Tuning a minibinder against phosphocarrier protein HPr

The target is HPr from Chloroflexota: MEERVVRIRHPLGLHARPAADFYRKTREFRSRITVRNISRRFSVELPVSPLNLLQLGAAQGHQVLIRAEGEDEREAVTALARLLDQLAAEE

The starting design is a 94-residue minibinder: SRRLLRYFRKVKSDFKAFLEALLEDSENAGSEVRKKAVKALSEFVNSEEDSEEATLRFFRKLRGAKSSVKGLVDYVDKQISHFKKEVRKIRASQ

Here is the predicted structure of the unmutated complex.
Amino acid sequence: MEERVVRIRHPLGLHARPAADFYRKTREFRSRITVRNISRRFSVELPVSPLNLLQLGAAQGHQVLIRAEGEDEREAVTALARLLDQLAAEE
Amino acid sequence: SRRLLRYFRKVKSDFKAFLEALLEDSENAGSEVRKKAVKALSEFVNSEEDSEEATLRFFRKLRGAKSSVKGLVDYVDKQISHFKKEVRKIRASQ
């Protein structure tokens, strides 16, 4: 099992297009992937889906925990963390 | 103006990408929240109207898809606030 915490720096948070990009990226891996907005009270770990990603309510400054379990778990968390990190650079 | 039209189309393009991903996700196909979200997104993405009012109407419908889930409501409220700020900024620059 591998995990990574990423801070969301984009003013819109984890919004429509990056949520779609994140979901599609998870499809490249065989690992079971979950996310959690650890900055929100009473947050829960969710399997990755487009709607669950918006439901995270991951706003600017929030920290998102990415967890992967499977044969490619390290590659998965690395790629997904990079994707969220690059979100702020695009704006 | 051309800047406003380009911005409204960018917003629609971002949500088109999200709708495409949502449609690929068969895991939650039976969810009432998903059904309402797909309906609101489809109406917005397929509309030929590229305007502030059409975009705000879409956000209000999306907000209503799961009014009992704080995360989605908070997300949509942030999107509305940001959208209104960007519209004001573009108008002020003209």

The site combines the target's loop around L12 and H15, a helix bearing A16, R17, A20, Y23 and R24, and a helical stretch with P50, L51, L54 and Q55. The binder meets it mainly with helices 1 and 4. All structures and binding effects described here come from computational prediction, not from measurement.

What does L41V do in binder helix 2? The modelled interface improves, and the mutant becomes the running best. Neither side chain touches the target steadily, but binder A37 now meets target L51, while binder F18 leaves target A19. The smaller valine may act indirectly, changing how the helices settle.

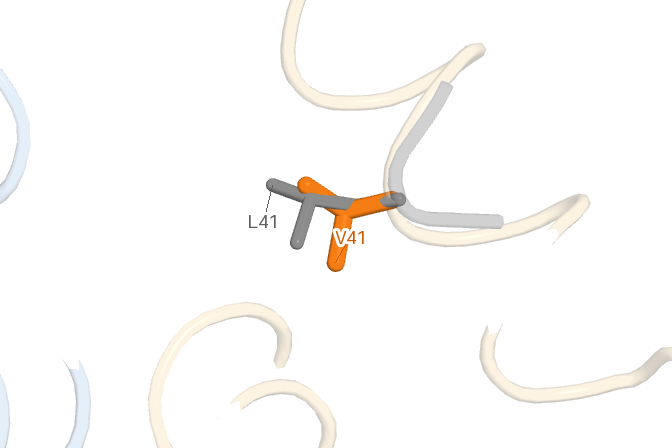
L41V, with no target residue near enough to draw; close-ups show old side chains in gray, new ones in orange and target residues in blue. These views use one predicted model apiece and draw its polar contacts as dashes; the discussion ignores those that don't recur across predictions.

How does E24T+D25I fare at the end of helix 1? It scores far below the running best. Binder position 24 loses its salt bridge to target R24. In the adjoining loop, isoleucine keeps aspartate's contacts with target Y23 and P50 and adds S49, yet binder L22 parts from target L51. Either substitution could be responsible.

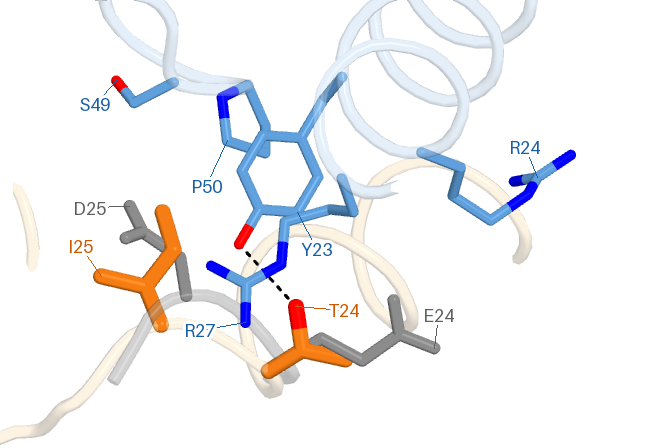
E24T+D25I beside target Y23, R24, S49 and P50.

What follows from F15Y+E24R+I80A+H82F? This mutant scores above the running best, and all four substitutions carry forward. The rings at binder positions 15 and 82 still rest on target A16 and L12 respectively, and position 80 has no lasting contact. The new arginine only grazes target Y23, and target R24 loses its salt bridges to binder positions 20 and 24. Those bridges appear dispensable here, although the contacts do not explain the gain.

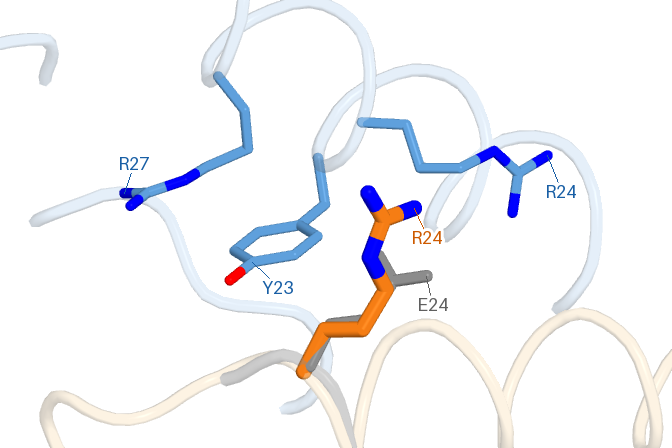
E24R on the binder, with target Y23, R24 and R27.

Does A92E matter in helix 4? The modelled interface is essentially unchanged, so alanine stays. Neither residue holds a contact with the target, which probably leaves the added charge without a partner there.

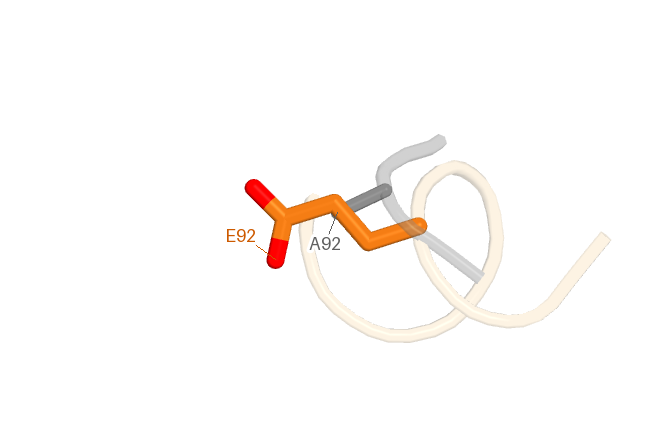
A92E, with no target residue within drawing range.

What happens with D14Y+A21M in helix 1? The modelled interface deteriorates sharply. Tyrosine lies against target H15 and R17 but cannot replace aspartate's salt bridge to R17, and binder S13 loses its hydrogen bonds to that arginine. Methionine adds target R24 to alanine's contacts, and binder D25 gains hydrogen bonds to target S49 and L51. Disruption around R17 plausibly outweighs these additions, though methionine's bulk may also cost something.

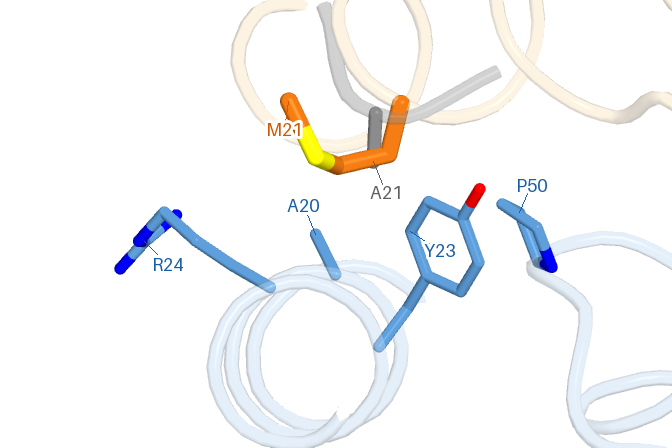
A21M among target A20, Y23, R24 and P50.

Where does L22W+R24Y land? It scores below the running best. Tryptophan covers target P50 and L51 as leucine does, while tyrosine exchanges a faint touch on target Y23 for packing against R27. Binder A21 loses target Y23 and P50, suggesting that the new rings hinder the close seating of helix 1.

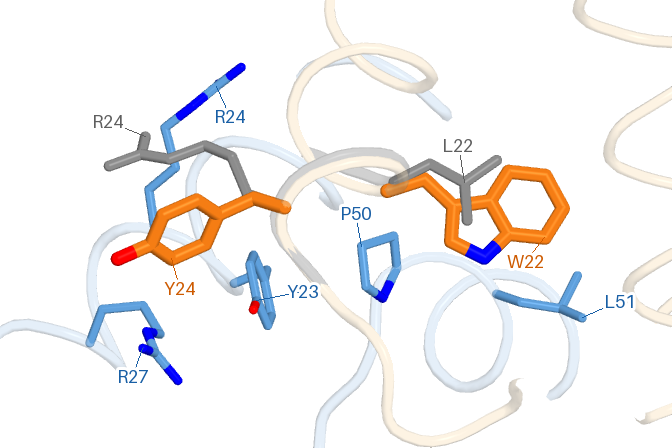
L22W+R24Y facing target Y23, R24, R27, P50 and L51.

And D14E+Y15V+D25W+F82K? The mutant falls far below the running best. It cannot be placed reliably on the target, so its contacts are unknown. The replaced residues engage target R17, A16, Y23, P50 and L12, spanning the site, and no single substitution can be blamed.

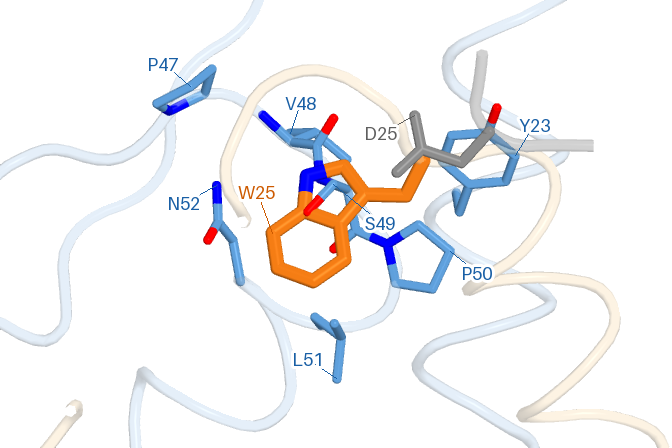
D25W overlaid on the earlier design's pose, near target Y23, S49, P50 and L51.

What is the effect of D74S alone? The modelled interface deteriorates. In the running best, this helix 4 aspartate forms a salt bridge with target R40, which the shorter, neutral serine hardly reaches. Losing the charge pair is the likely cost.

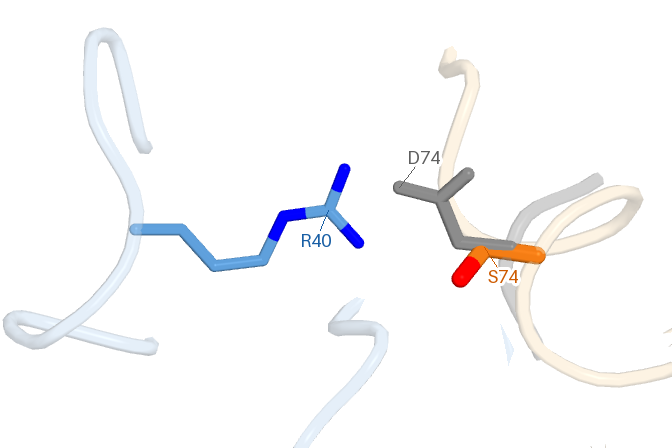
D74S opposite target R40.

How does D25I+L72W+Q79N+F82W compare? It scores far below the running best, with no dependable binding arrangement to inspect. Three positions gain hydrophobic bulk, and asparagine shortens the side chain that hydrogen-bonds to the backbone of target L12. Any of these could disturb the fit.

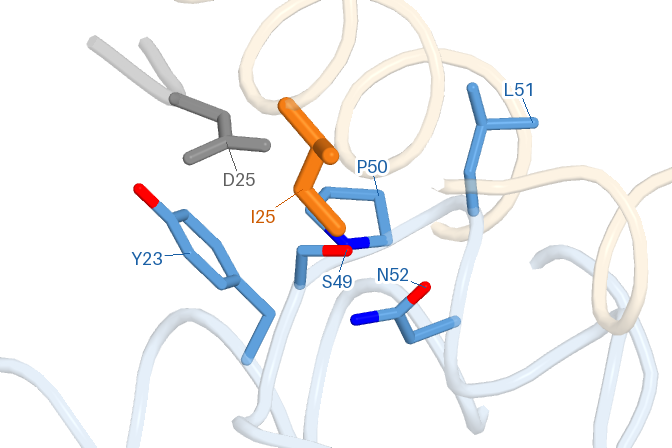
D25I superimposed on the earlier design's pose, with target Y23, S49, P50 and L51.

What comes of Q79M+F82Q in helix 4? The modelled interface deteriorates. Both new side chains lie against target L12, but methionine gives up the hydrogen bond to its backbone, and glutamine offers the leucine a polar partner in place of a hydrophobic ring. Both changes may contribute.

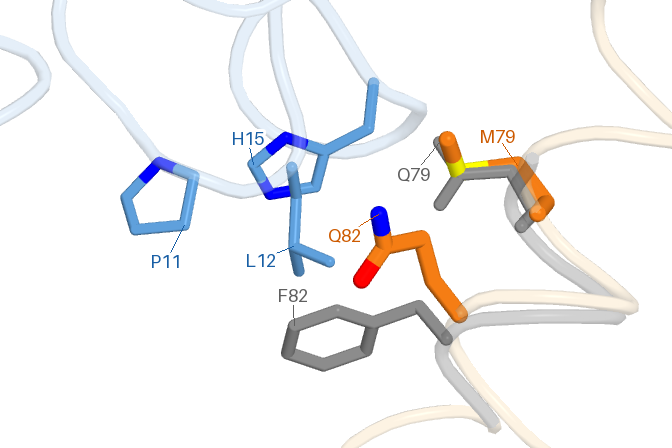
Q79M+F82Q alongside target P11, L12 and H15.

How does the design respond to S13D+L72S+D74S+Q79E? It drops far below the running best. Binder position 13 loses its hydrogen bonds to target R17, position 74 its salt bridge to target R40, and position 79 its bond to the backbone of target L12. Binder Y75 also loses its bond to the backbone of target A16, while position 72 remains marginal. The combined loss of polar anchors probably explains the drop.

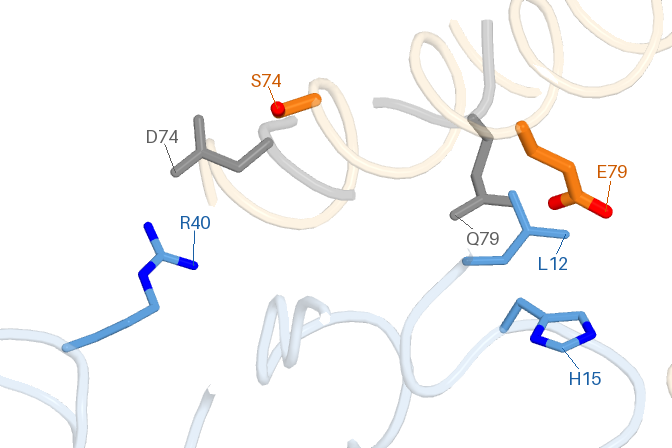
D74S+Q79E with target L12, H15 and R40.

What about D25L+L72H+K78Y+Q79F? The modelled interface deteriorates greatly. Leucine keeps target P50 but loses Y23, histidine merely brushes target Q55, and tyrosine trades packing on target A59 for a glancing contact with R40. Phenylalanine meets target H15, but the hydrogen bonds from binder positions 75 and 79 to the target backbone disappear. New ring contacts seem a poor exchange for them.

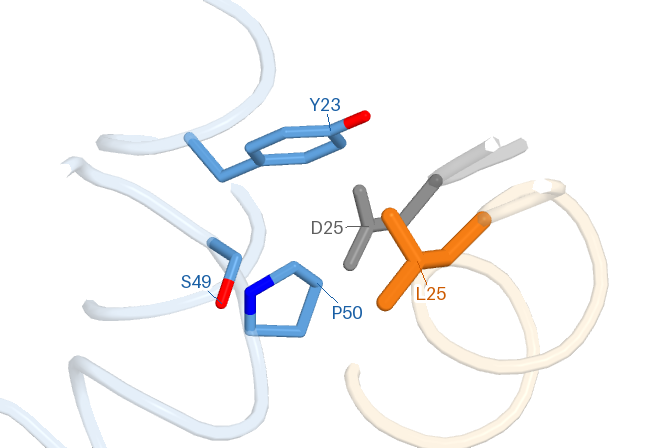
D25L next to target Y23, S49 and P50.

Where does F18I+L72Y stand? It scores below the running best. Isoleucine exchanges target A16 for A19 and A20 while keeping P50 and L54, and tyrosine sits more firmly on target L54 and Q55. Binder K66 gains a hydrogen bond to target Q55, but binder D25 loses target Y23. These contacts do not clearly account for the decline.

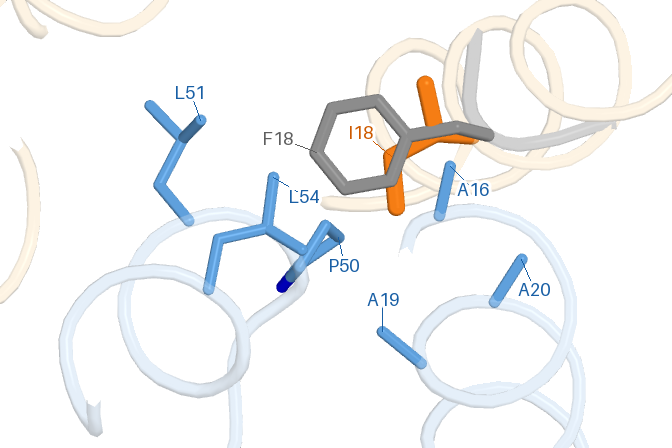
F18I amid target A16, A19, A20, P50 and L54.

What does G71S bring to helix 4? The modelled interface deteriorates. Glycine lies lightly against target R40, L54, Q55 and G57. Serine makes a hydrogen bond to the backbone of Q55, but binder S13 loses its backbone hydrogen bond to target R17. Even a small side chain here may shift the binder enough to strain a distant contact.

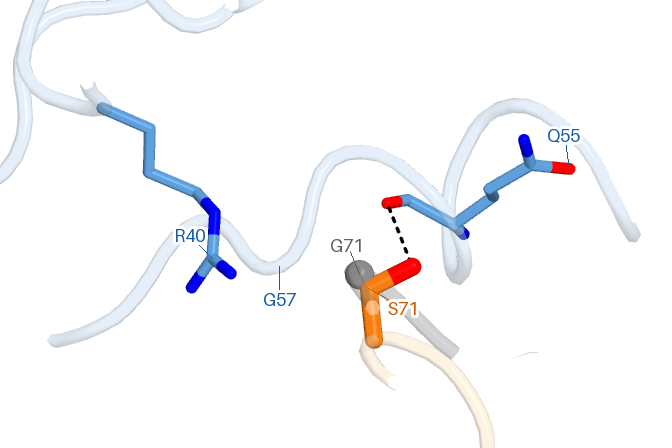
G71S near target R40, Q55 and G57.

How does R34H+K66F perform in helices 2 and 3? The modelled interface improves, and both substitutions are kept. Position 34 only skims target L51 either way, whereas phenylalanine settles against that leucine, where lysine has no stable contact. Binder L72 closes onto target L54, although binder A21 loses target Y23 and binder D74 loses its salt bridge. Covering hydrophobic L51 is a plausible benefit, but neither substitution is tested alone.

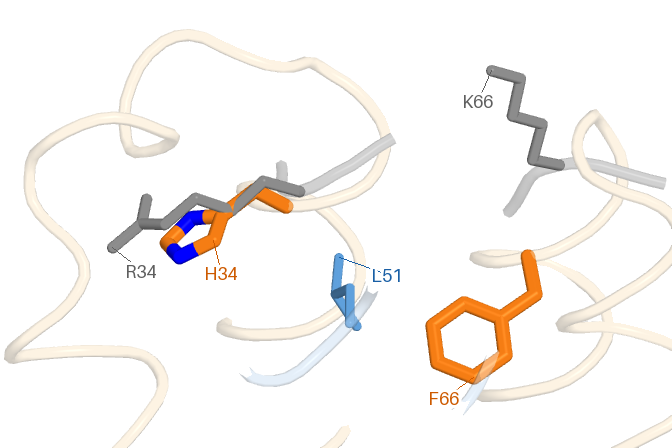
R34H+K66F around target L51.

What results from F18V+A21F+F66K+V69H? The mutant scores far below the running best. Valine keeps target A16 but loses P50, L51 and L54, the restored lysine leaves L51, and binder L72 slips off L54. Positions 21 and 69 keep their partners. Uncovering the hydrophobic patch probably costs more than binder D25 recovers through new hydrogen bonds to target S49 and L51.

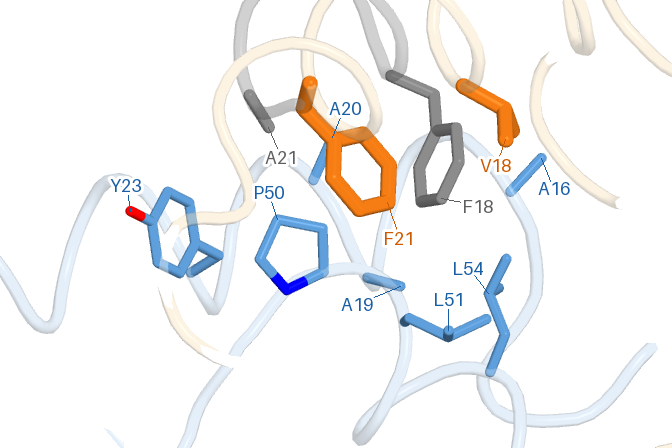
F18V+A21F with target A16, A20, P50, L51 and L54.

The overall best design, F15Y+E24R+R34H+L41V+K66F+I80A+H82F, scores far above the start and has a confidently predicted interface: SRRLLRYFRKVKSDYKAFLEALLRDSENAGSEVHKKAVKAVSEFVNSEEDSEEATLRFFRKLRGAFSSVKGLVDYVDKQASFFKKEVRKIRASQ

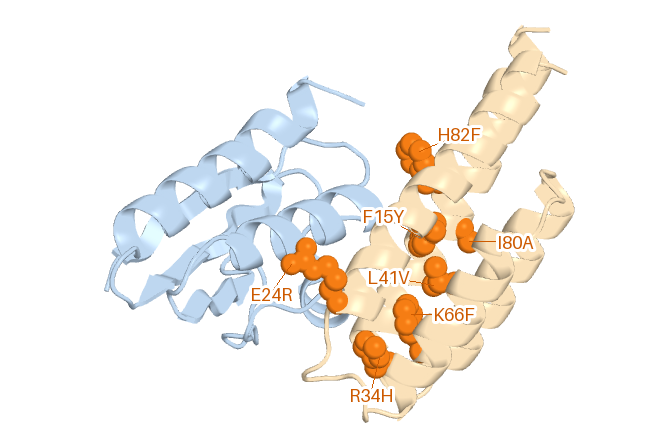
The final complex, with the target pale blue, the binder pale orange and side chains that differ from the start as orange spheres.

The predictions favor hydrophobic cover for target P50, L51 and L54, supplied by binder F18, L22, F66 and L72, with binder F82 against target P11 and L12. Around that cover, they favor specific polar partners: binder S13 and acidic D14 at target R17, and binder Y75 hydrogen-bonded to the backbone of target A16. Salt bridges to target R24 appear optional.

They also favor keeping binder G71 and D74. On the weaker evidence of combined substitutions, they favor a small residue at 21, aspartate over hydrophobic residues at 25, and glutamine at 79. The changes to avoid are shrinking binder F18 and adding bulk or new contacts at the expense of the bonds to target R17 and the target backbone.